Biochemist: The target is a porin family protein from Gammaproteobacteria, with this sequence: MKLIKYMLITISLLPMSSLASSSVLDLEKENEELKKECIDGKCSKEKLSKIEENNRSISSVVDRFKFGVAIGYEHYKDSFINEAQIVGSDRIVRISDRQDYKPSIWLETHYIWDGIGEDLGFTHSAPGFYVGARLLGPDSDVFQAFSLGLMWSFKRSALSTPKPEGSIADSINIGVGPVWHRTRVLADGIREGEALPARYDDIQFDEEDEISWMLMVSVGF

The starting design is a 67-residue minibinder: ESMLRRIFRQFMRDLKEVIKRAKENGMSLIDTAAEVYDIWHRFYEQVEEARRRDDPEFIRRALERNR

Backbone model:
């Protein structure tokens, strides 16, 4: 169950990168038909060559999308409530831990507009966009948050320091964008500084969908 | 089980283990990100290798069948 959910999230990130060019979907459909024809004994050298040509065209688009790991500095629209407690015999609610922002870790894929960078006079950096899914944050499970934003990529050639031995890093990227996530709030009727309503045996929380903002720094490959 | 499914399952297992260890042991954010980077890059390399191998194999078999 959870594995299937994570596969769908990862697969969803791949189609989003393909949606930058609808022709990739058309080429994949054409290849599927050509492969069927080859299995059915209606194959030819021309069809096999077309499959290879289509694969190269798909790769030229897909290979423009790069990947990375980001550290995000998320600024939550509403505070995320981590802990609350009941204080005293009057059962007064106190929020004991809340966060307005938190560092987080993200998987991301990104595309770099090298042409725009060159037009602006940059040879070692360029603007781009990213799509990411959160791995480590206030929630209890992976891939519970999503982000799409703009970034500026500084390529390895812009980093005048020699590449450390064994390093695989190709870029450092700085980006900003919205974050779609769930926040954690006190359940209906529960208010800080007031007695817990009698209908509750203990403090209860609700989760709400929220759009917040993130500044991220990623290392790309 | 397909090779891609096995690669993805291993990737998810490695990610969950790193995240669990980071929370339990209080790993620094930088150290956690570095391990995630290695897992992500290894997954990418494994997927790319699987793609490269499958296409040439399909084409070779199709040529043999339609000789």
């Amino acid at each position: 169950m959870k594995l299937i959910k994570y596969m769908l999230i990862t697969i969803s990130l791949l189609p989003m990168s393909s949606l930058a060019s609808s022709s990739v979907l058309d080429l994949e459909k054409e290849n599927e038909e050509l492969k069927k024809e080859c299995i059915d004994g209606k194959c030819s050298k021309e069809k096999l060559s077309k499959i290879e040509e289509n694969n190269r065209s798909i790769s030229s688009v897909v290979d423009r999308f790069k990947f990375g790991v980001a550290i995000g500095y998320e600024h939550y629209k509403d505070s995320f409530i981590n802990e609350a407690q009941i204080v005293g015999s009057d059962r007064i609610v106190r929020i004991s831990d809340r966060q307005d922002y938190k560092p987080s870790i993200w998987l991301e894929t990104h595309y770099i507009w090298d042409g725009i960078g060159e037009d602006l006079g940059f040879t070692h950096s360029a603007p781009g966009f990213y799509v990411g899914a959160r791995l480590l944050g206030p929630d209890s499970d992976v891939f519970q948050a999503f982000s799409l934003g703009l970034m500026w990529s500084f390529k390895r050639s812009a980093l005048s320091t020699p590449k450390p031995e064994g390093s695989i890093a190709d870029s450092i990227n700085i980006g900003v964008g919205p974050v779609w996530h769930r926040t954690r709030v006190l359940a209906d009727g529960i208010r800080e500084g007031e007695a817990l309503p009698a209908r509750y045996d203990d403090i209860q929380f609700d989760e709400e969908d929220e759009i917040s903002w993130m500044l991220m720094v990623s290392v790309g490959f | 089980e397909s090779m891609l499914r096995r690669i993805f399952r291993q990737f998810m297992r490695d990610l969950k283990e790193v995240i669990k260890r980071a929370k339990e042991n209080g790993m620094s954010l930088i150290d956690t990100a570095a391990e995630v980077y290695d897992i992500w890059h290894r997954f990418y390399e494994q997927v790319e290798e699987a793609r490269r191998r499958d296409d040439p194999e399909f084409i070779r078999r199709a040529l043999e069948r339609n000789r």

How does it sit on the target?

Structural biologist: All the structures and binding effects here are computed predictions, with no experimental measurements behind them. The binder has two helices. The first rests against target residues including Tyr6, Leu135, Leu136 and Phe143. The second lays Val36, Tyr37, Trp40, His41 and Tyr44 over a largely hydrophobic surface, formed mainly by the target's strands. Its far end meets a helical region around target Lys35, Leu48 and Asn55.

Biochemist: What happens if the binder takes Lys23 to Leu and His41 to Phe?

Structural biologist: That mutant is a poorer predicted binder, so the start remains the parent sequence. Position 23, in the first helix, still touches target Leu136, and position 41 still meets target Ile168 and Phe221. These contacts don't explain the decline or single out either mutation.

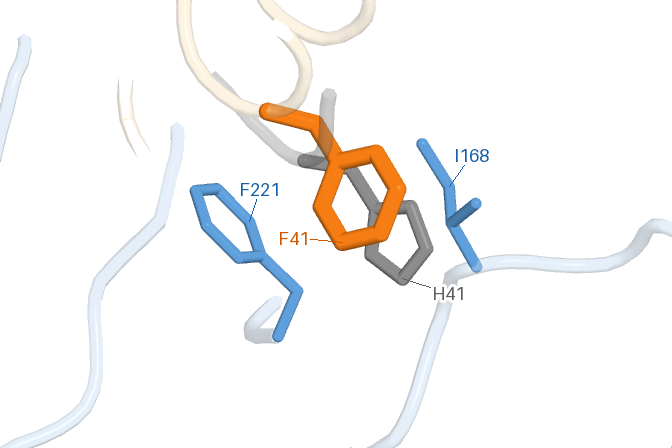
His41 to Phe beside target Ile168 and Phe221, with the old side chain gray, the new one orange and target residues blue. Only one of the repeated predictions is pictured each time, with dashes for its possible hydrogen bonds; some don't hold up in repeat predictions, and the text doesn't count them.

Biochemist: And Ile19 to Val, in the first helix?

Structural biologist: It is predicted to be beneficial and is carried forward. Valine keeps target Leu135 and exchanges Leu136 for Val142. Binder Lys16 also reaches Val142, and binder Lys23 gains a hydrogen bond to the backbone of target Asp139. The smaller side chain may let the helix settle against that loop.

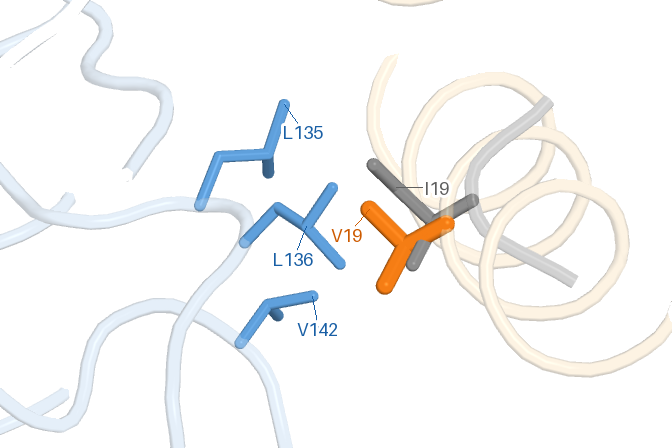
Ile19 to Val, with target Leu135, Leu136 and Val142.

Biochemist: What about Lys16 to Arg together with Trp40 to Phe?

Structural biologist: This mutant scores above the parent sequence and replaces it. Arg16 trades contact with target Val142 for a salt bridge to Asp141. Phe40 retains target Phe67, Gly68, Leu107 and Phe221, leaves Glu108 and adds Val69, plausibly a good setting for a nonpolar ring. Binder Ile59 also gains target Leu48. Neither mutation can take sole credit.

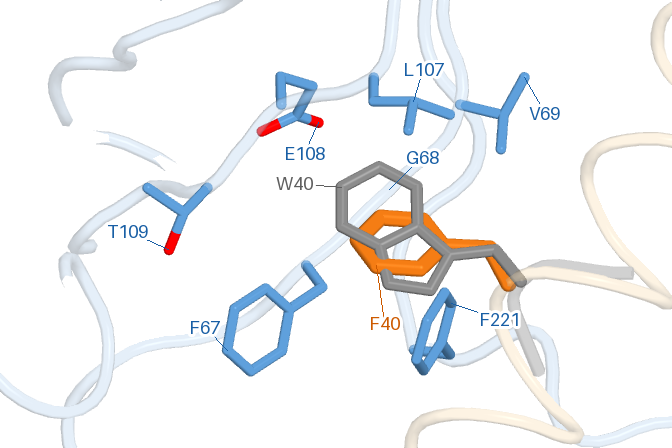
Trp40 to Phe among target Phe67, Val69, Leu107, Glu108 and Phe221.

Biochemist: How does Phe40 to Ala fare?

Structural biologist: The mutant is expected to be a weaker binder, so Phe40 stays. Of the ring's target partners, alanine reaches only Phe221. New contacts elsewhere, including binder Phe11 against target Leu107, apparently cannot make up for the lost packing.

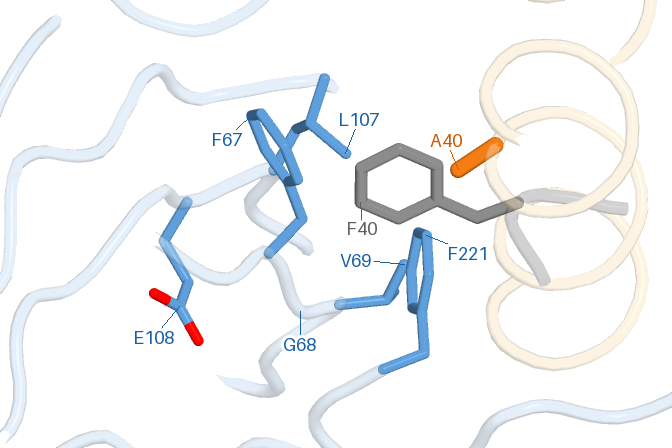
Phe40 to Ala, with target Phe67, Val69, Leu107 and Phe221.

Biochemist: Further along the second helix, what does Asp55 to Gln do?

Structural biologist: It is predicted to be neutral and isn't kept. Glutamine preserves the hydrogen bond to target Asn55 but loses the salt bridge to Lys35, suggesting that the charge is dispensable.

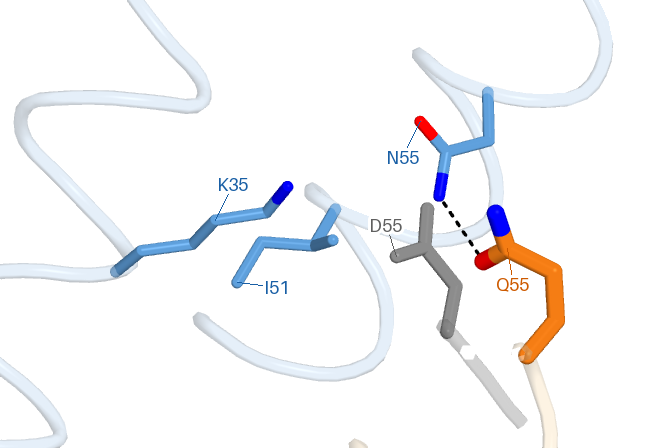
Asp55 to Gln near target Lys35, Ile51 and Asn55.

Biochemist: And His41 to Tyr?

Structural biologist: It scores about level with the parent sequence, which stands. Either ring lies against target Ile168 and Phe221, so tyrosine seems to do the same job.

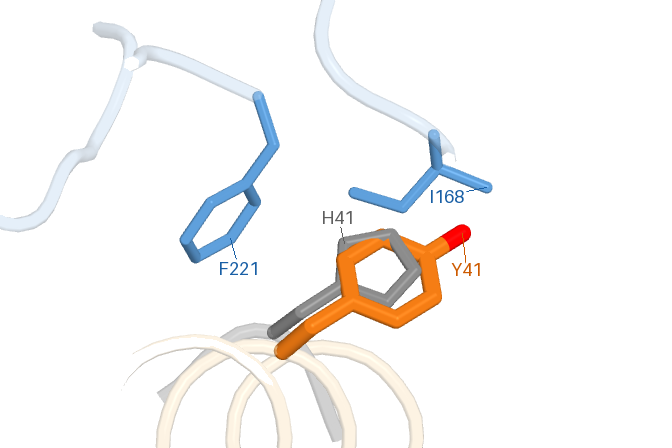
His41 to Tyr beside target Ile168 and Phe221.

Biochemist: Suppose Tyr37 to Leu accompanies His41 to Tyr?

Structural biologist: That mutant is a far poorer predicted binder and is dropped. In the parent sequence, Tyr37 touches target Val69, Ile168, Val219 and Phe221 and hydrogen-bonds to the backbone of Ala169. The mutant cannot be placed reliably on the target, so its contacts are unknown. Since Tyr41 alone is tolerated, suspicion falls on Leu37, which lacks both ring and polar group, or on the combination.

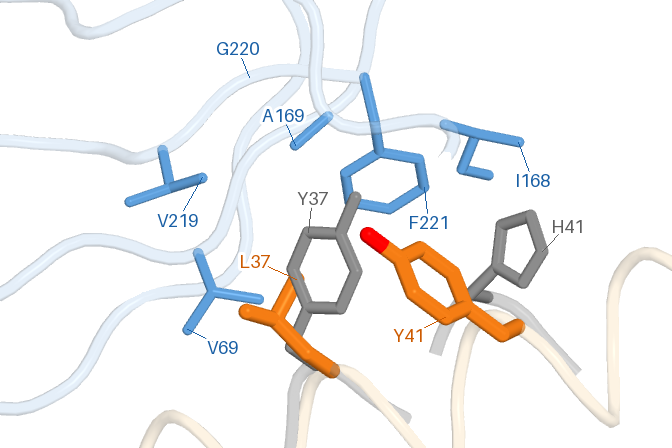
Tyr37 to Leu and His41 to Tyr, with target Val69, Ile168, Ala169, Val219 and Phe221.

Biochemist: What does His41 to Phe do by itself?

Structural biologist: Predicted binding is about the same, and His41 stays. The contacts with target Ile168 and Phe221 persist, while binder Glu48 no longer sits near the like-charged target Asp63, to no evident benefit. This hints that Lys23 to Leu was the liability in the earlier pair, though the parent sequence has since changed.

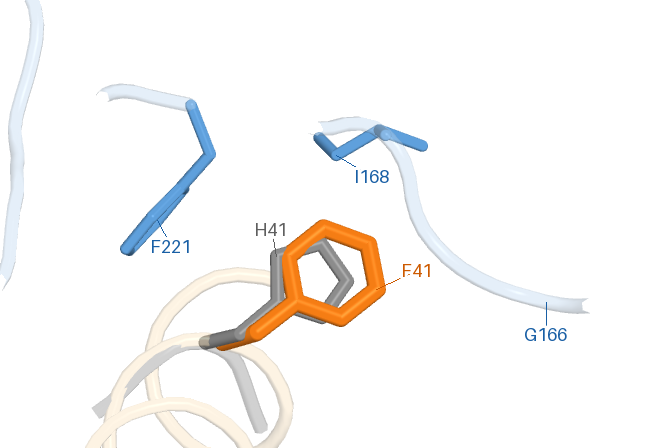
His41 to Phe near target Gly166, Ile168 and Phe221.

Biochemist: How about Phe40 to Asp?

Structural biologist: It is predicted to be deleterious and is set aside. Aspartate retains only target Phe67 from the ring's contacts. A short, charged side chain probably covers this hydrophobic patch poorly, and shedding its water would be costly.

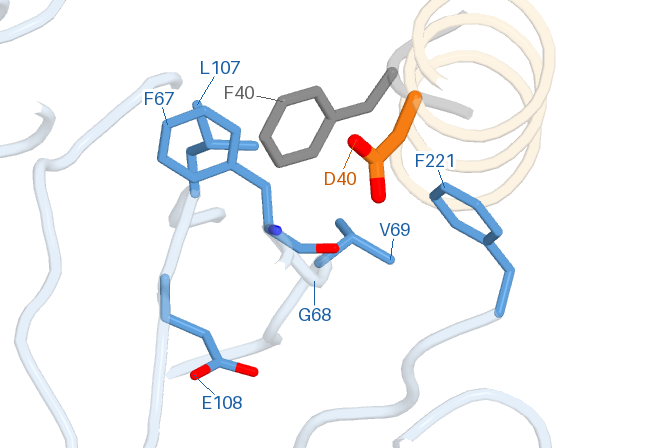
Phe40 to Asp among target Phe67, Val69, Leu107 and Phe221.

Biochemist: And Tyr37 to His?

Structural biologist: The mutant is a comparable predicted binder, leaving the parent sequence unchanged. Histidine loses target Ile168 but keeps Val69, Val219 and Phe221, and its backbone hydrogen bond goes to Val219 instead of Ala169. A ring that can hydrogen-bond may be what matters here.

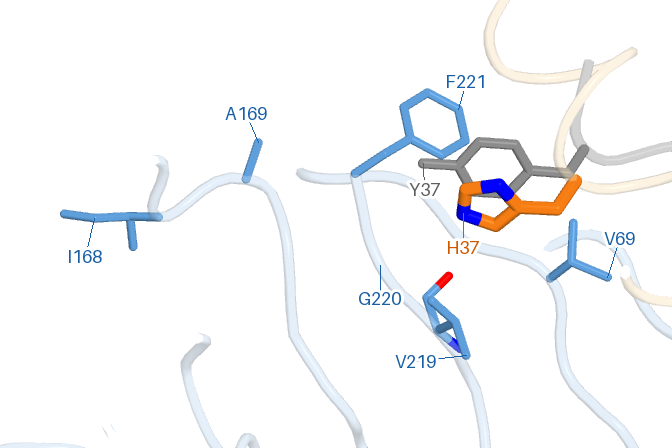
Tyr37 to His, with target Val69, Ile168, Ala169, Val219 and Phe221.

Biochemist: What comes of Phe40 to Leu?

Structural biologist: It scores below the parent sequence and isn't adopted. Leucine holds target Phe67, Gly68, Leu107 and Phe221 but misses Val69. Hydrophobicity alone seems insufficient; the ring's reach and flat face may fit these aromatic neighbors better.

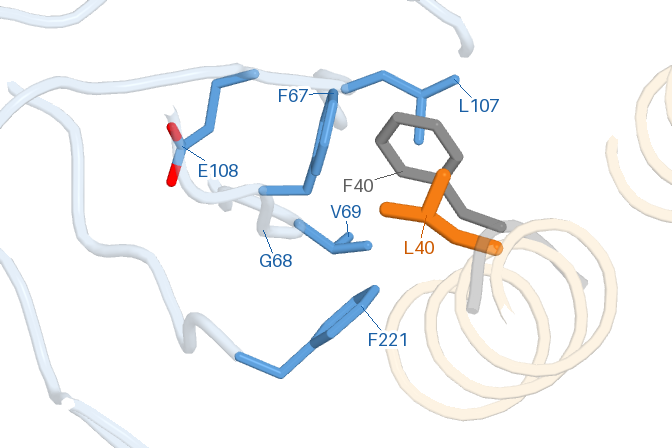
Phe40 to Leu beside target Phe67, Gly68, Val69, Leu107 and Phe221.

Biochemist: One helical turn away, what about Val36 to Ala?

Structural biologist: This mutant is expected to be a stronger binder and becomes the parent sequence. Alanine keeps target Val69 and gives up Leu135. Meanwhile, binder Leu15 gains target Leu107 and Phe143, and binder Arg16 gains target Val142. Less bulk here may allow the first helix to pack more closely.

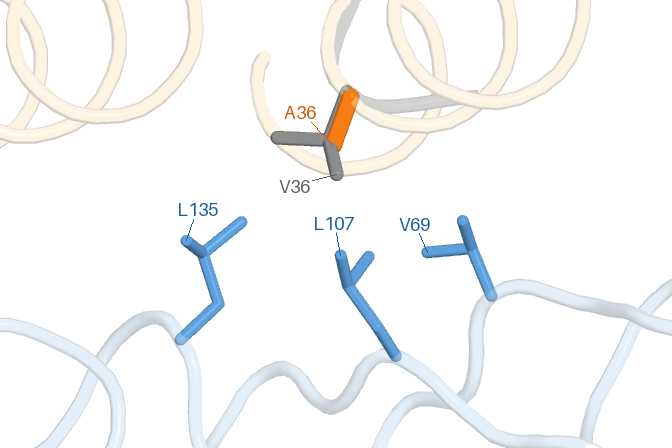
Val36 to Ala, with target Val69, Leu107 and Leu135.

Biochemist: And Ala22 to Gln with Leu29 to Ile?

Structural biologist: Together they are predicted to be neutral, and neither is kept. In the first helix, Gln22 rests against target Leu136, which alanine only grazes. In the second, Ile29 keeps target Ile71 and Ile105 but loses Pro103. The effects could cancel, or both could be small.

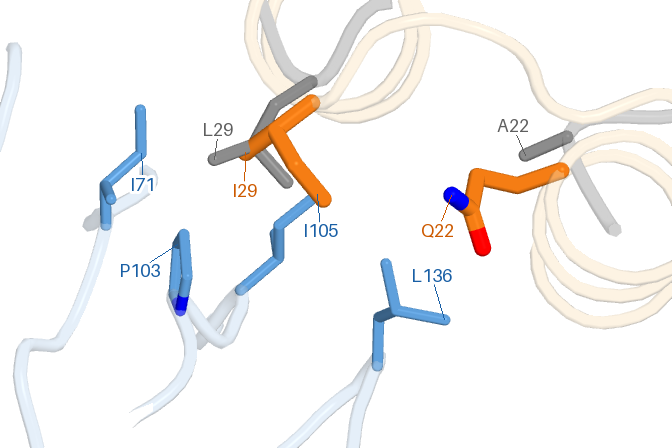
Ala22 to Gln and Leu29 to Ile near target Ile71, Pro103, Ile105 and Leu136.

Biochemist: What about Ala36 to Ser plus Asp55 to Thr?

Structural biologist: The pair scores much like the parent sequence, which is retained. Serine, also small, still touches target Val69. Threonine loses the salt bridge to target Lys35 but keeps the hydrogen bond to Asn55 and nestles against it. Binder Ala33 loses touch with target Ile71.

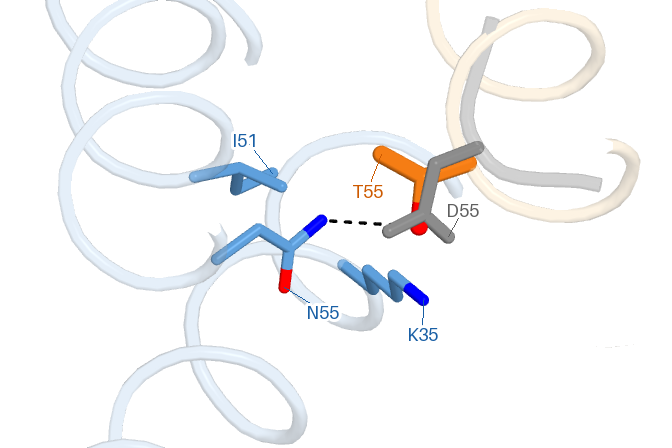
Asp55 to Thr beside target Lys35, Ile51 and Asn55.

Biochemist: How does Asp55 to Gln behave with Ala36 in place?

Structural biologist: Again it is predicted to be neutral, so Asp55 remains. The hydrogen bond to target Asn55 survives and the salt bridge goes. Binder Asn66 gains target Cys43, while binder Phe58 and Ile59 lose some packing against the target's helices, suggesting that this end tolerates rearrangement.

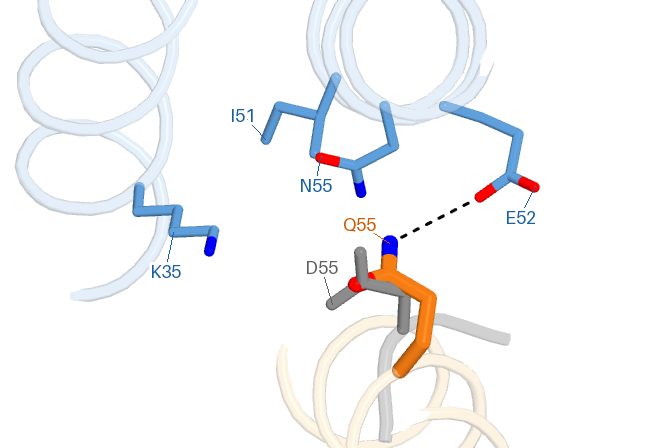
Asp55 to Gln, with target Lys35, Ile51, Glu52 and Asn55.

Biochemist: And Arg16 to Lys?

Structural biologist: That mutant is expected to bind about equally well, and Arg16 stays. Lysine keeps target Val142 without the salt bridge to Asp141. This points toward Trp40 to Phe as the source of the earlier joint gain, although the background now differs.

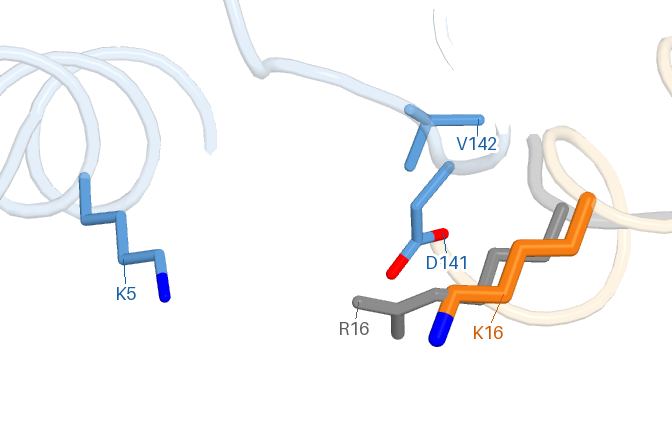
Arg16 to Lys near target Lys5, Asp141 and Val142.

Biochemist: Which design comes out best overall?

Structural biologist: The one combining Lys16 to Arg, Ile19 to Val, Val36 to Ala and Trp40 to Phe. It is a far better predicted binder than the start, with a confidently modelled interface: ESMLRRIFRQFMRDLREVVKRAKENGMSLIDTAAEAYDIFHRFYEQVEEARRRDDPEFIRRALERNR

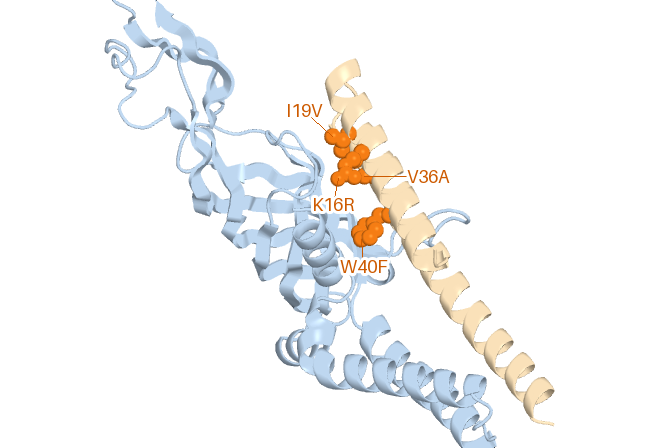
The whole final complex, with the target pale blue, the binder pale orange and side chains that differ from the start as orange spheres.

Biochemist: So what does this target want from a binder?

Structural biologist: The predictions favor aromatic side chains over target Phe67, Val69, Leu107 and Phe221: phenylalanine at binder position 40, and a hydrogen-bonding ring, tyrosine or histidine, at 37. They favor modest bulk nearby, with alanine or perhaps serine at 36, and valine at 19 against target Leu135.

Binder position 41 accepts histidine, phenylalanine or tyrosine. Position 16 takes arginine or lysine, and 55 takes polar side chains that hydrogen-bond to target Asn55; neither salt bridge appears essential. The predictions argue against alanine, aspartate or leucine at 40 and, less certainly because those mutations come in pairs, against leucine at 37 or 23.